# Side-chain changes in a minibinder against a bacterial PadR family regulator

Target, a bacterial PadR family transcriptional regulator: MLNKELVAASSTPLILSILAEGESYGYEIIQRISELSEEEISWSEGMLYPVLHRLEKEELVTSEWRLMDSGRKRKYYRLNKKGVSALQEEKHQWGIVNNTLNRLWKGSYA

Starting binder, 63 residues: SDSELEEEVFRIFPEAREAFLSELRRLERESPNGLTEEDKREAESKYEDIMDMALDKYEDRNQ

Predicted complex (target, then binder):
């Protein structure tokens, strides 16, 4: 299980990356992250909602309610243009950290 | 009923309930003269969003 601080730091790039694949909804995002991480990242609704809310307030994502065939509403999120740019910056920042650590760890394993 | 379903969902997923209650406490602290209509709409919106995610989880569990 990923520790809380790393979960918090990675939530923005993970959510933006999932939405870059296409629009999605909250529970689907939670399931997708759990699947991709082989259950090492297990988000709750309480954790996910504040991040999605912040991303929407920062105008990186937009949302809409859709009426499902069941008669129930479901909120869908999508990445907007500002969000695409933010994702590229996230990729750059995380790339710096990842590349630096890999260079150090390859030296350890060599 | 809807009220009964919502109570069942919050019983199963207490983290969703706590997220909502935490937001209400924050709004009350920031509104010393009582909640405004905008505060009430914000609280309702948060409730709807959290319940939306929890309902999907509930329905998936009960397939």
């Amino acid at each position: 299980m990923l520790n809380k601080e790393l979960v918090a730091a990675s939530s923005t790039p993970l959510i933006l990356s999932i939405l870059a694949e296409g629009e999605s909804y909250g529970y689907e995002i939670i399931q997708r992250i759990s699947e991709l991480s082989e259950e090492e990242i297990s988000w709750s609704e309480g954790m996910l909602y504040p991040v999605l809310h912040r991303l929407e307030k920062e105008e990186l994502v937009t949302s809409e309610w859709r009426l499902m065939d069941s008669g129930r509403k479901r909120k869908y999120y999508r990445l907007n243009k500002k969000g695409v740019s933010a994702l590229q910056e996230e990729k750059h920042q995380w790339g710096i950290v990842n590349n630096t650590l890999n260079r150090l760890w390859k030296g350890s394993y060599a | 009923s809807d009220s009964e379903l919502e109570e069942e969902v919050f019983r199963i997923f207490p983290e969703a309930r706590e997220a909502f209650l935490s937001e209400l406490r924050r709004l009350e602290r920031e509104s010393p003269n009582g909640l405004t209509e905008e505060d009430k709409r914000e609280a309702e919106s948060k409730y709807e969003d959290i319940m939306d995610m929890a309902l999907d989880k509930y329905e998936d569990r009960n397939q």

The site on the target comprised helical residues, including G26, Y27, E45, Y49 and H53, the loop residues Y25 and S44, and strands bearing W65 and the basic side chains R72, R74 and K75. The starting binder engaged it mainly through helix 3. All structures and effects described here were computed, with predicted complexes judged at their interface, and none was measured. Each mutant was made from the running best and compared with it. Changes always refer to the binder.

## 1. E15R, K46L, D52G and E59P

Together, these changes were predicted to weaken binding greatly, and the starting design remained the running best. On helix 2, E15 had only grazed target S44 and G46. On helix 3, K46 had rested on target Y49, E59 had paired with target R72, and D52 had engaged target W65, R72, R74 and the K75 backbone. The mutant could not be placed reliably. Lost acidic groups and the poor helix propensities of glycine and proline were plausible causes, but no single change could be blamed.

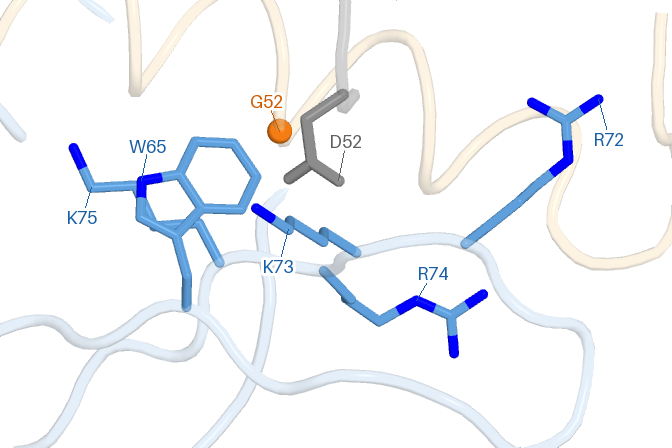
D52G beside target W65, R72, R74 and K75, with the old side chain gray, the new one orange and target residues blue. These views use one predicted model apiece and draw its polar contacts as dashes; the text goes by what most predictions agree on, which may be fewer bonds.

## 2. M53I

The M53I mutant was predicted to bind much more tightly and became the running best. From the middle of helix 3, methionine had touched target G26, E45, L48 and Y49. Isoleucine kept these contacts except the one with L48. A shorter, branched side chain may have filled the space beside G26 with less strain and less flexibility to lose, which would make fit more important here than reach.

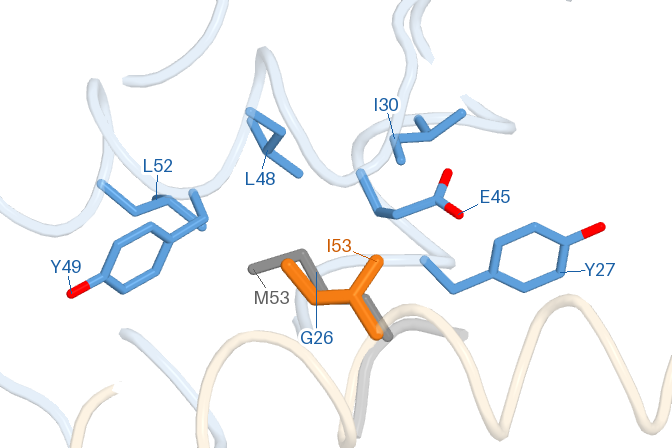
M53I among target G26, Y27, E45, L48 and Y49.

## 3. A16Y

A16Y was expected to hurt considerably and was not kept. The helix 2 alanine had scarcely reached target E45, whereas tyrosine lay against it, and the backbone of binder D52 gained a hydrogen bond to target R72. These added contacts did not explain the loss, although the ring may have crowded E45 or shielded its charge from water.

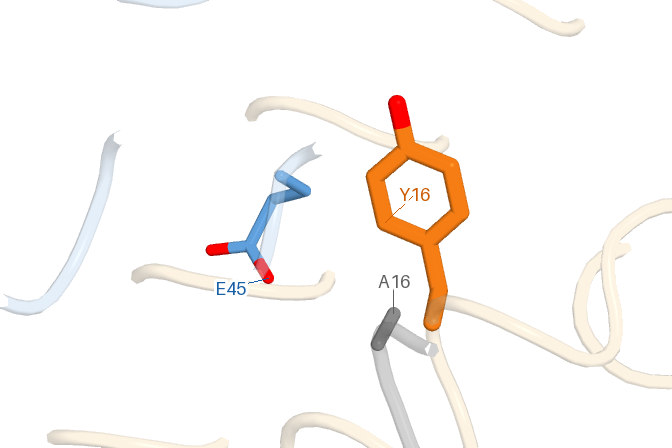
A16Y beside target E45.

## 4. I50T

Predicted binding was far weaker with I50T, which was discarded. Isoleucine on helix 3 had pressed against the ring of target Y49, and the threonine mutant had no dependable placement. Threonine is similarly branched but smaller and polar, so the result suggested that Y49 needed a hydrophobic partner here.

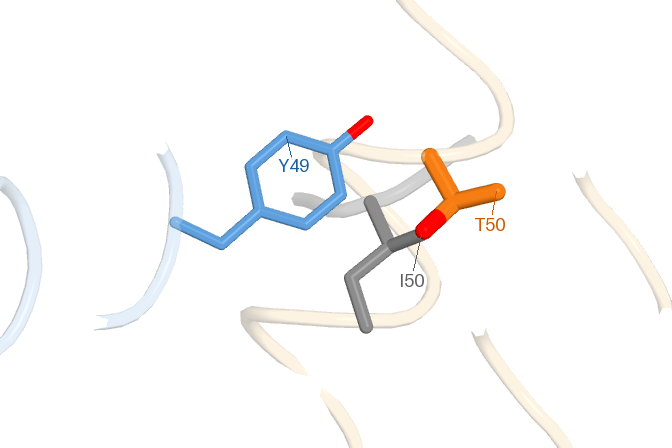
I50T beside target Y49.

## 5. D60Q

D60Q was predicted to be very harmful, leaving the running best unchanged. Near the end of helix 3, aspartate had touched target Y27 and hydrogen-bonded to it. Glutamine is longer and neutral, but the modelled complex was too uncertain to show whether either property mattered.

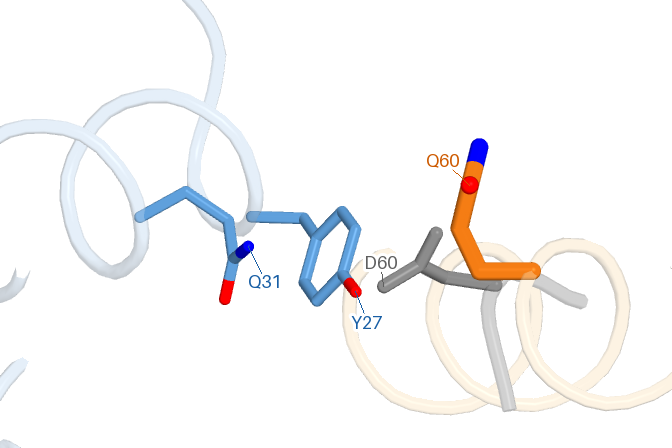
D60Q near target Y27 and Q31.

## 6. D49R

The D49R mutant was predicted to bind much more weakly and was set aside. Binder D49 had lain against target Y49 and formed a salt bridge with target K75. No reliable arrangement emerged with arginine, whose long, positive side chain may have been crowded or repelled by that lysine.

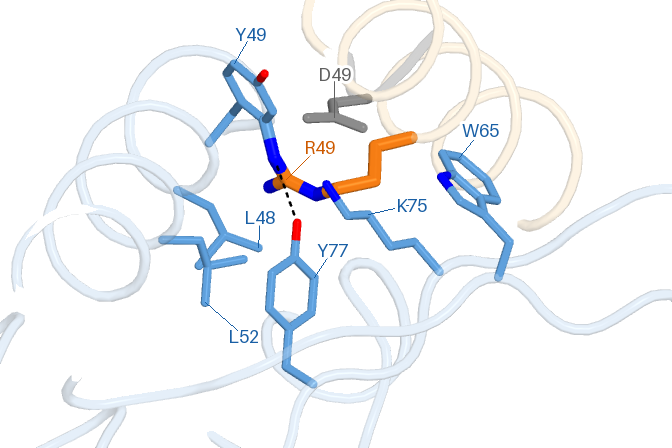
D49R near target Y49, W65, K75 and Y77.

## 7. D52E

D52E was expected to hurt, and aspartate was retained. In the running best, D52 had touched target W65, R74 and K75 and hydrogen-bonded to the K75 backbone. Glutamate still reached W65 and R74 but lost K75, while binder E59 settled against target R72. Because the charge was unchanged, the extra methylene probably moved the carboxylate out of register with the target's backbone.

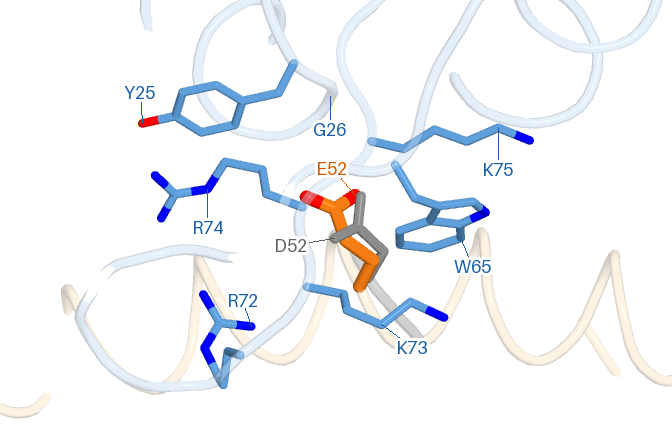
D52E among target W65, R72, R74 and K75.

## 8. E23M

E23M was predicted to weaken binding sharply and was not carried forward. This helix 2 glutamate had only brushed target Y49, and the mutant's position on the target was uncertain. So slight a contact did not account for so large an effect.

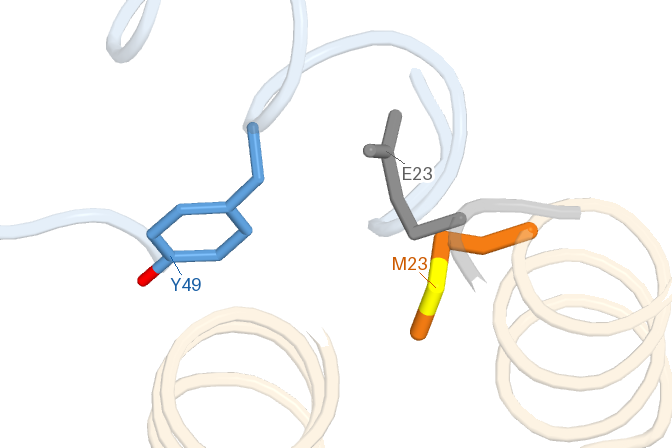
E23M near target Y49.

## 9. D60Y

D60Y was predicted to be harmless but brought no clear gain, so the running best stood. Tyrosine lay against target Y27 without the hydrogen bond that aspartate had made. Contact between the rings may have compensated. Neither the charge nor the hydrogen bond therefore seemed essential, and their loss alone could not explain D60Q.

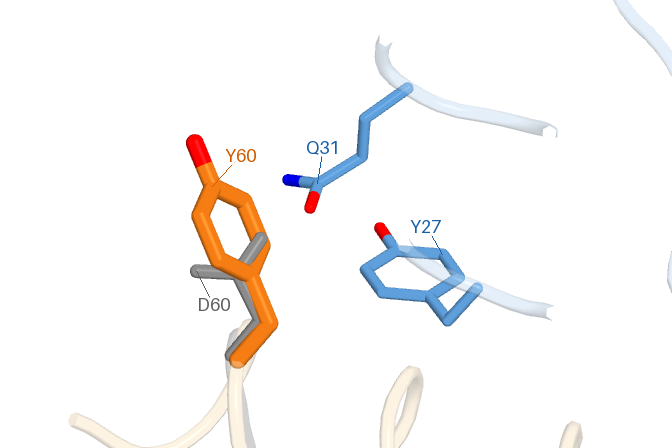
D60Y near target Y27 and Q31.

## 10. E15M, E48D, E59D and D60E

This combination was expected to hurt severely and was dropped. In the running best, binder E15 had hydrogen-bonded to target S44, E48 had rested on target W65, E59 had paired with target R72, and D60 had hydrogen-bonded to target Y27. The mutant yielded no trustworthy complex. Three changes preserved charge but altered length, so reach may have mattered, although E15M could equally have been responsible.

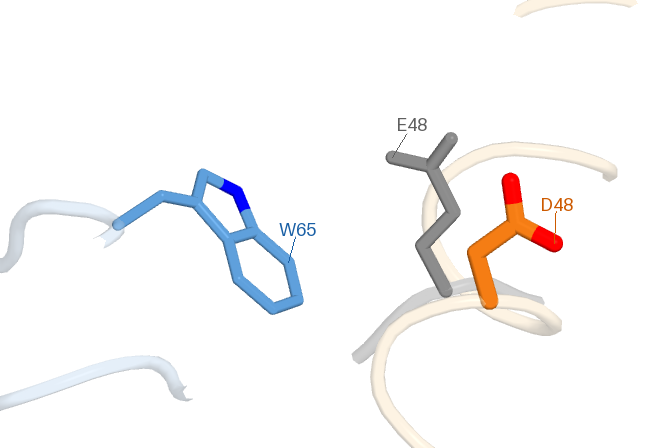
E48D beside target W65, with the mutant laid onto the earlier design's pose.

## 11. K57R

The K57R mutant was predicted to bind more tightly and became the running best. Like lysine, arginine on helix 3 lay against target Y27 and formed a salt bridge with target E45. Elsewhere, binder K46 lost a hydrogen bond to target H53. The contacts alone did not explain the gain, but a flat guanidinium group may be better suited to meeting a ring and a carboxylate at once.

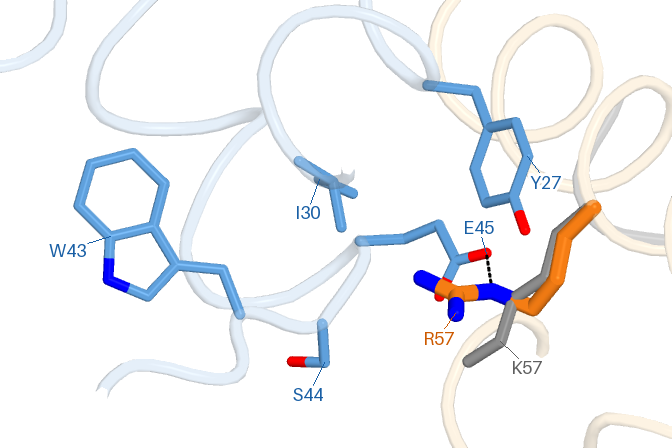
K57R near target Y27, W43 and E45.

## 12. D56W

D56W was predicted to be strongly harmful and was rejected. Binder D56 had sat against target Y25 and Y27 while forming salt bridges with target R72 and R74. With tryptophan, the binder could not be positioned with confidence. The bulky, neutral ring could not pair with the arginines and may also have been too large for the space.

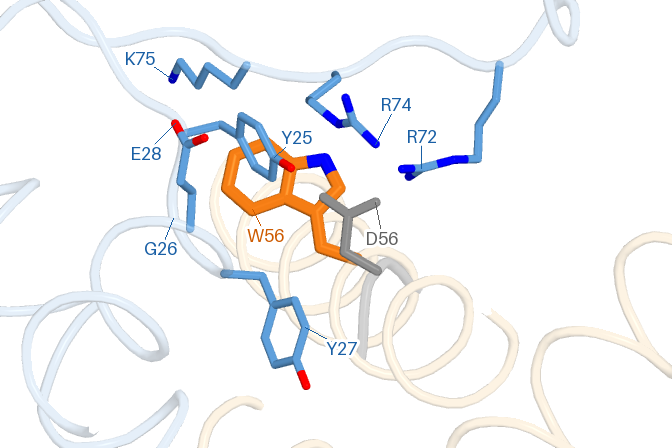
D56W among target Y25, Y27, R72 and R74, with the mutant laid onto the earlier design's pose.

## 13. D2Q, S3A, K46A and D49A

These changes were jointly expected to help, and all were carried into the new running best. Positions 2 and 3, on helix 1, made no lasting target contact before or after. Both helix 3 alanines still touched target Y49, but the hydrogen bond from binder K46 to that tyrosine was lost, as was the salt bridge from binder D49 to target K75.

Elsewhere, binder E42 gained a hydrogen bond to target H53, binder I50 reached target E45, and the backbone of binder D52 hydrogen-bonded to target R72. Small, helix-favoring residues may have let helix 3 settle more closely, though this mutant did not separate the contributions.

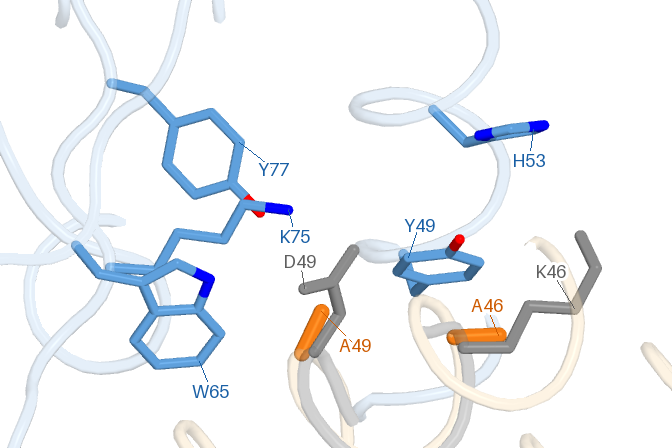
D49A and K46A near target Y49, H53 and K75.

## 14. A46K, A49D, I53M and R57K

This mutant was predicted to bind far more weakly and was not kept. It restored the starting helix 3 while retaining Q2 and A3. Binder K46 touched target Y49, D49 regained target K75, and K57 still met target Y27 and E45. Binder M53 reached target L48 and Y49 but lacked the contact that I53 had by then made with target Y27.

Binder A16 and A19 lost contact with target E45, and binder E42 lost its hydrogen bond to target H53. The outcome agreed with the earlier gains from M53I and K57R, and suggested that the helix 1 changes could not substitute for those on helix 3.

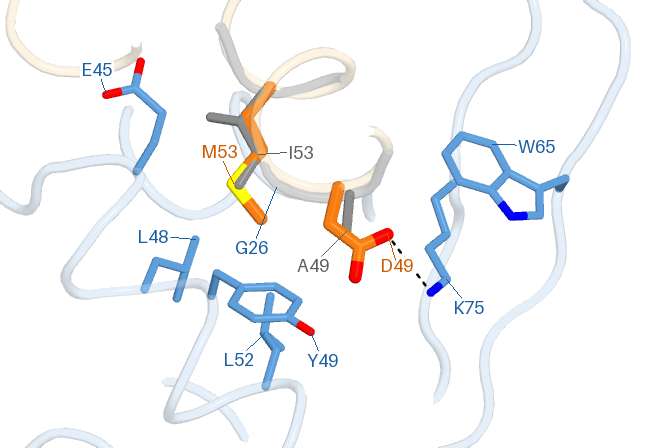
I53M and A49D near target G26, E45, L48, Y49 and K75.

## 15. E59W

E59W left predicted binding about the same, and glutamate was retained. Tryptophan lay against target R72 in place of the salt bridge, and the backbone of binder D52 lost its hydrogen bond to that arginine. An aromatic ring can interact favorably with a cation, which may have offset these losses.

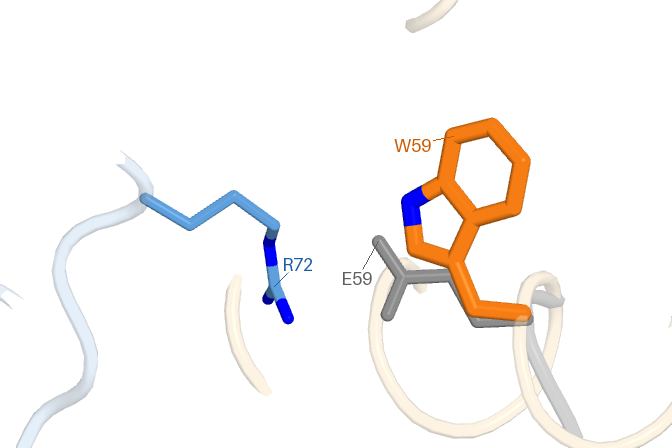
E59W beside target R72.

## 16. A49D

A49D alone was predicted to be neutral, so alanine stayed. Aspartate kept the contact with target Y49 and restored the salt bridge to target K75, whose benefit may have been cancelled by the cost of shedding water. Position 49 was thus unlikely to have driven the gain in mutant 13 or the loss in mutant 14. K46A was a plausible source of that gain, but it was never tested alone.

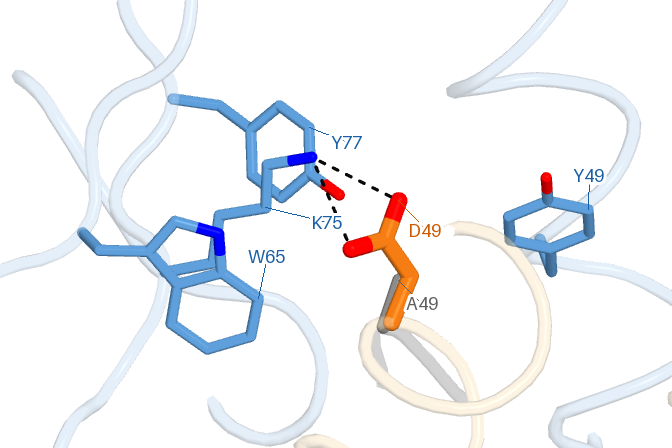
A49D near target Y49 and K75.

## The best design and the target's preferences

Mutant 13 was the best overall, differing from the start by D2Q, S3A, K46A, D49A, M53I and K57R. It was predicted to bind much more tightly than the starting design, through a confidently modelled interface.

Final binder: SQAELEEEVFRIFPEAREAFLSELRRLERESPNGLTEEDKREAESAYEAIMDIALDRYEDRNQ

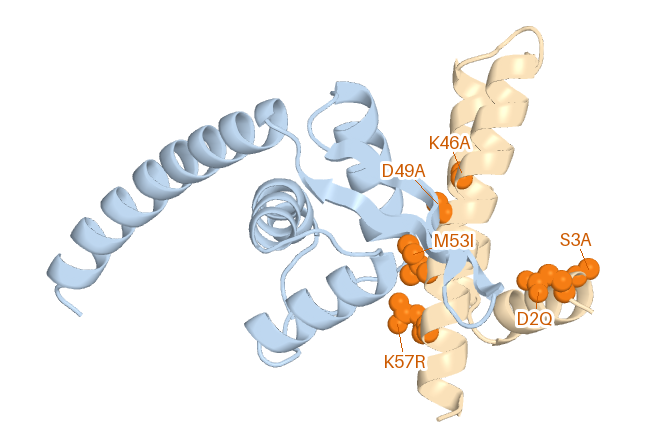
The whole final complex, with the target pale blue, the binder pale orange and side chains that differ from the start as orange spheres.

The predictions favored an interface carried by helix 3, with a compact hydrophobic center: isoleucine at binder position 50 against target Y49, and at 53 against target G26, Y27 and E45. They favored aspartate at 52 and 56, facing target R72, R74 and the K75 backbone, and arginine at 57, spanning target Y27 and E45. Alanine suited 46 in the combination tested, and 49 accepted alanine or aspartate. Near the helix end, 59 tolerated glutamate or tryptophan, and 60 aspartate or tyrosine.

The predictions disfavored bulky rings at 16 and 56, arginine at 49, polar threonine at 50 and a longer acid at 52. For reasons the contacts left unclear, they also disfavored methionine at 23 and glutamine at 60. Overall, they rewarded side chains of suitable size and shape more than added contacts.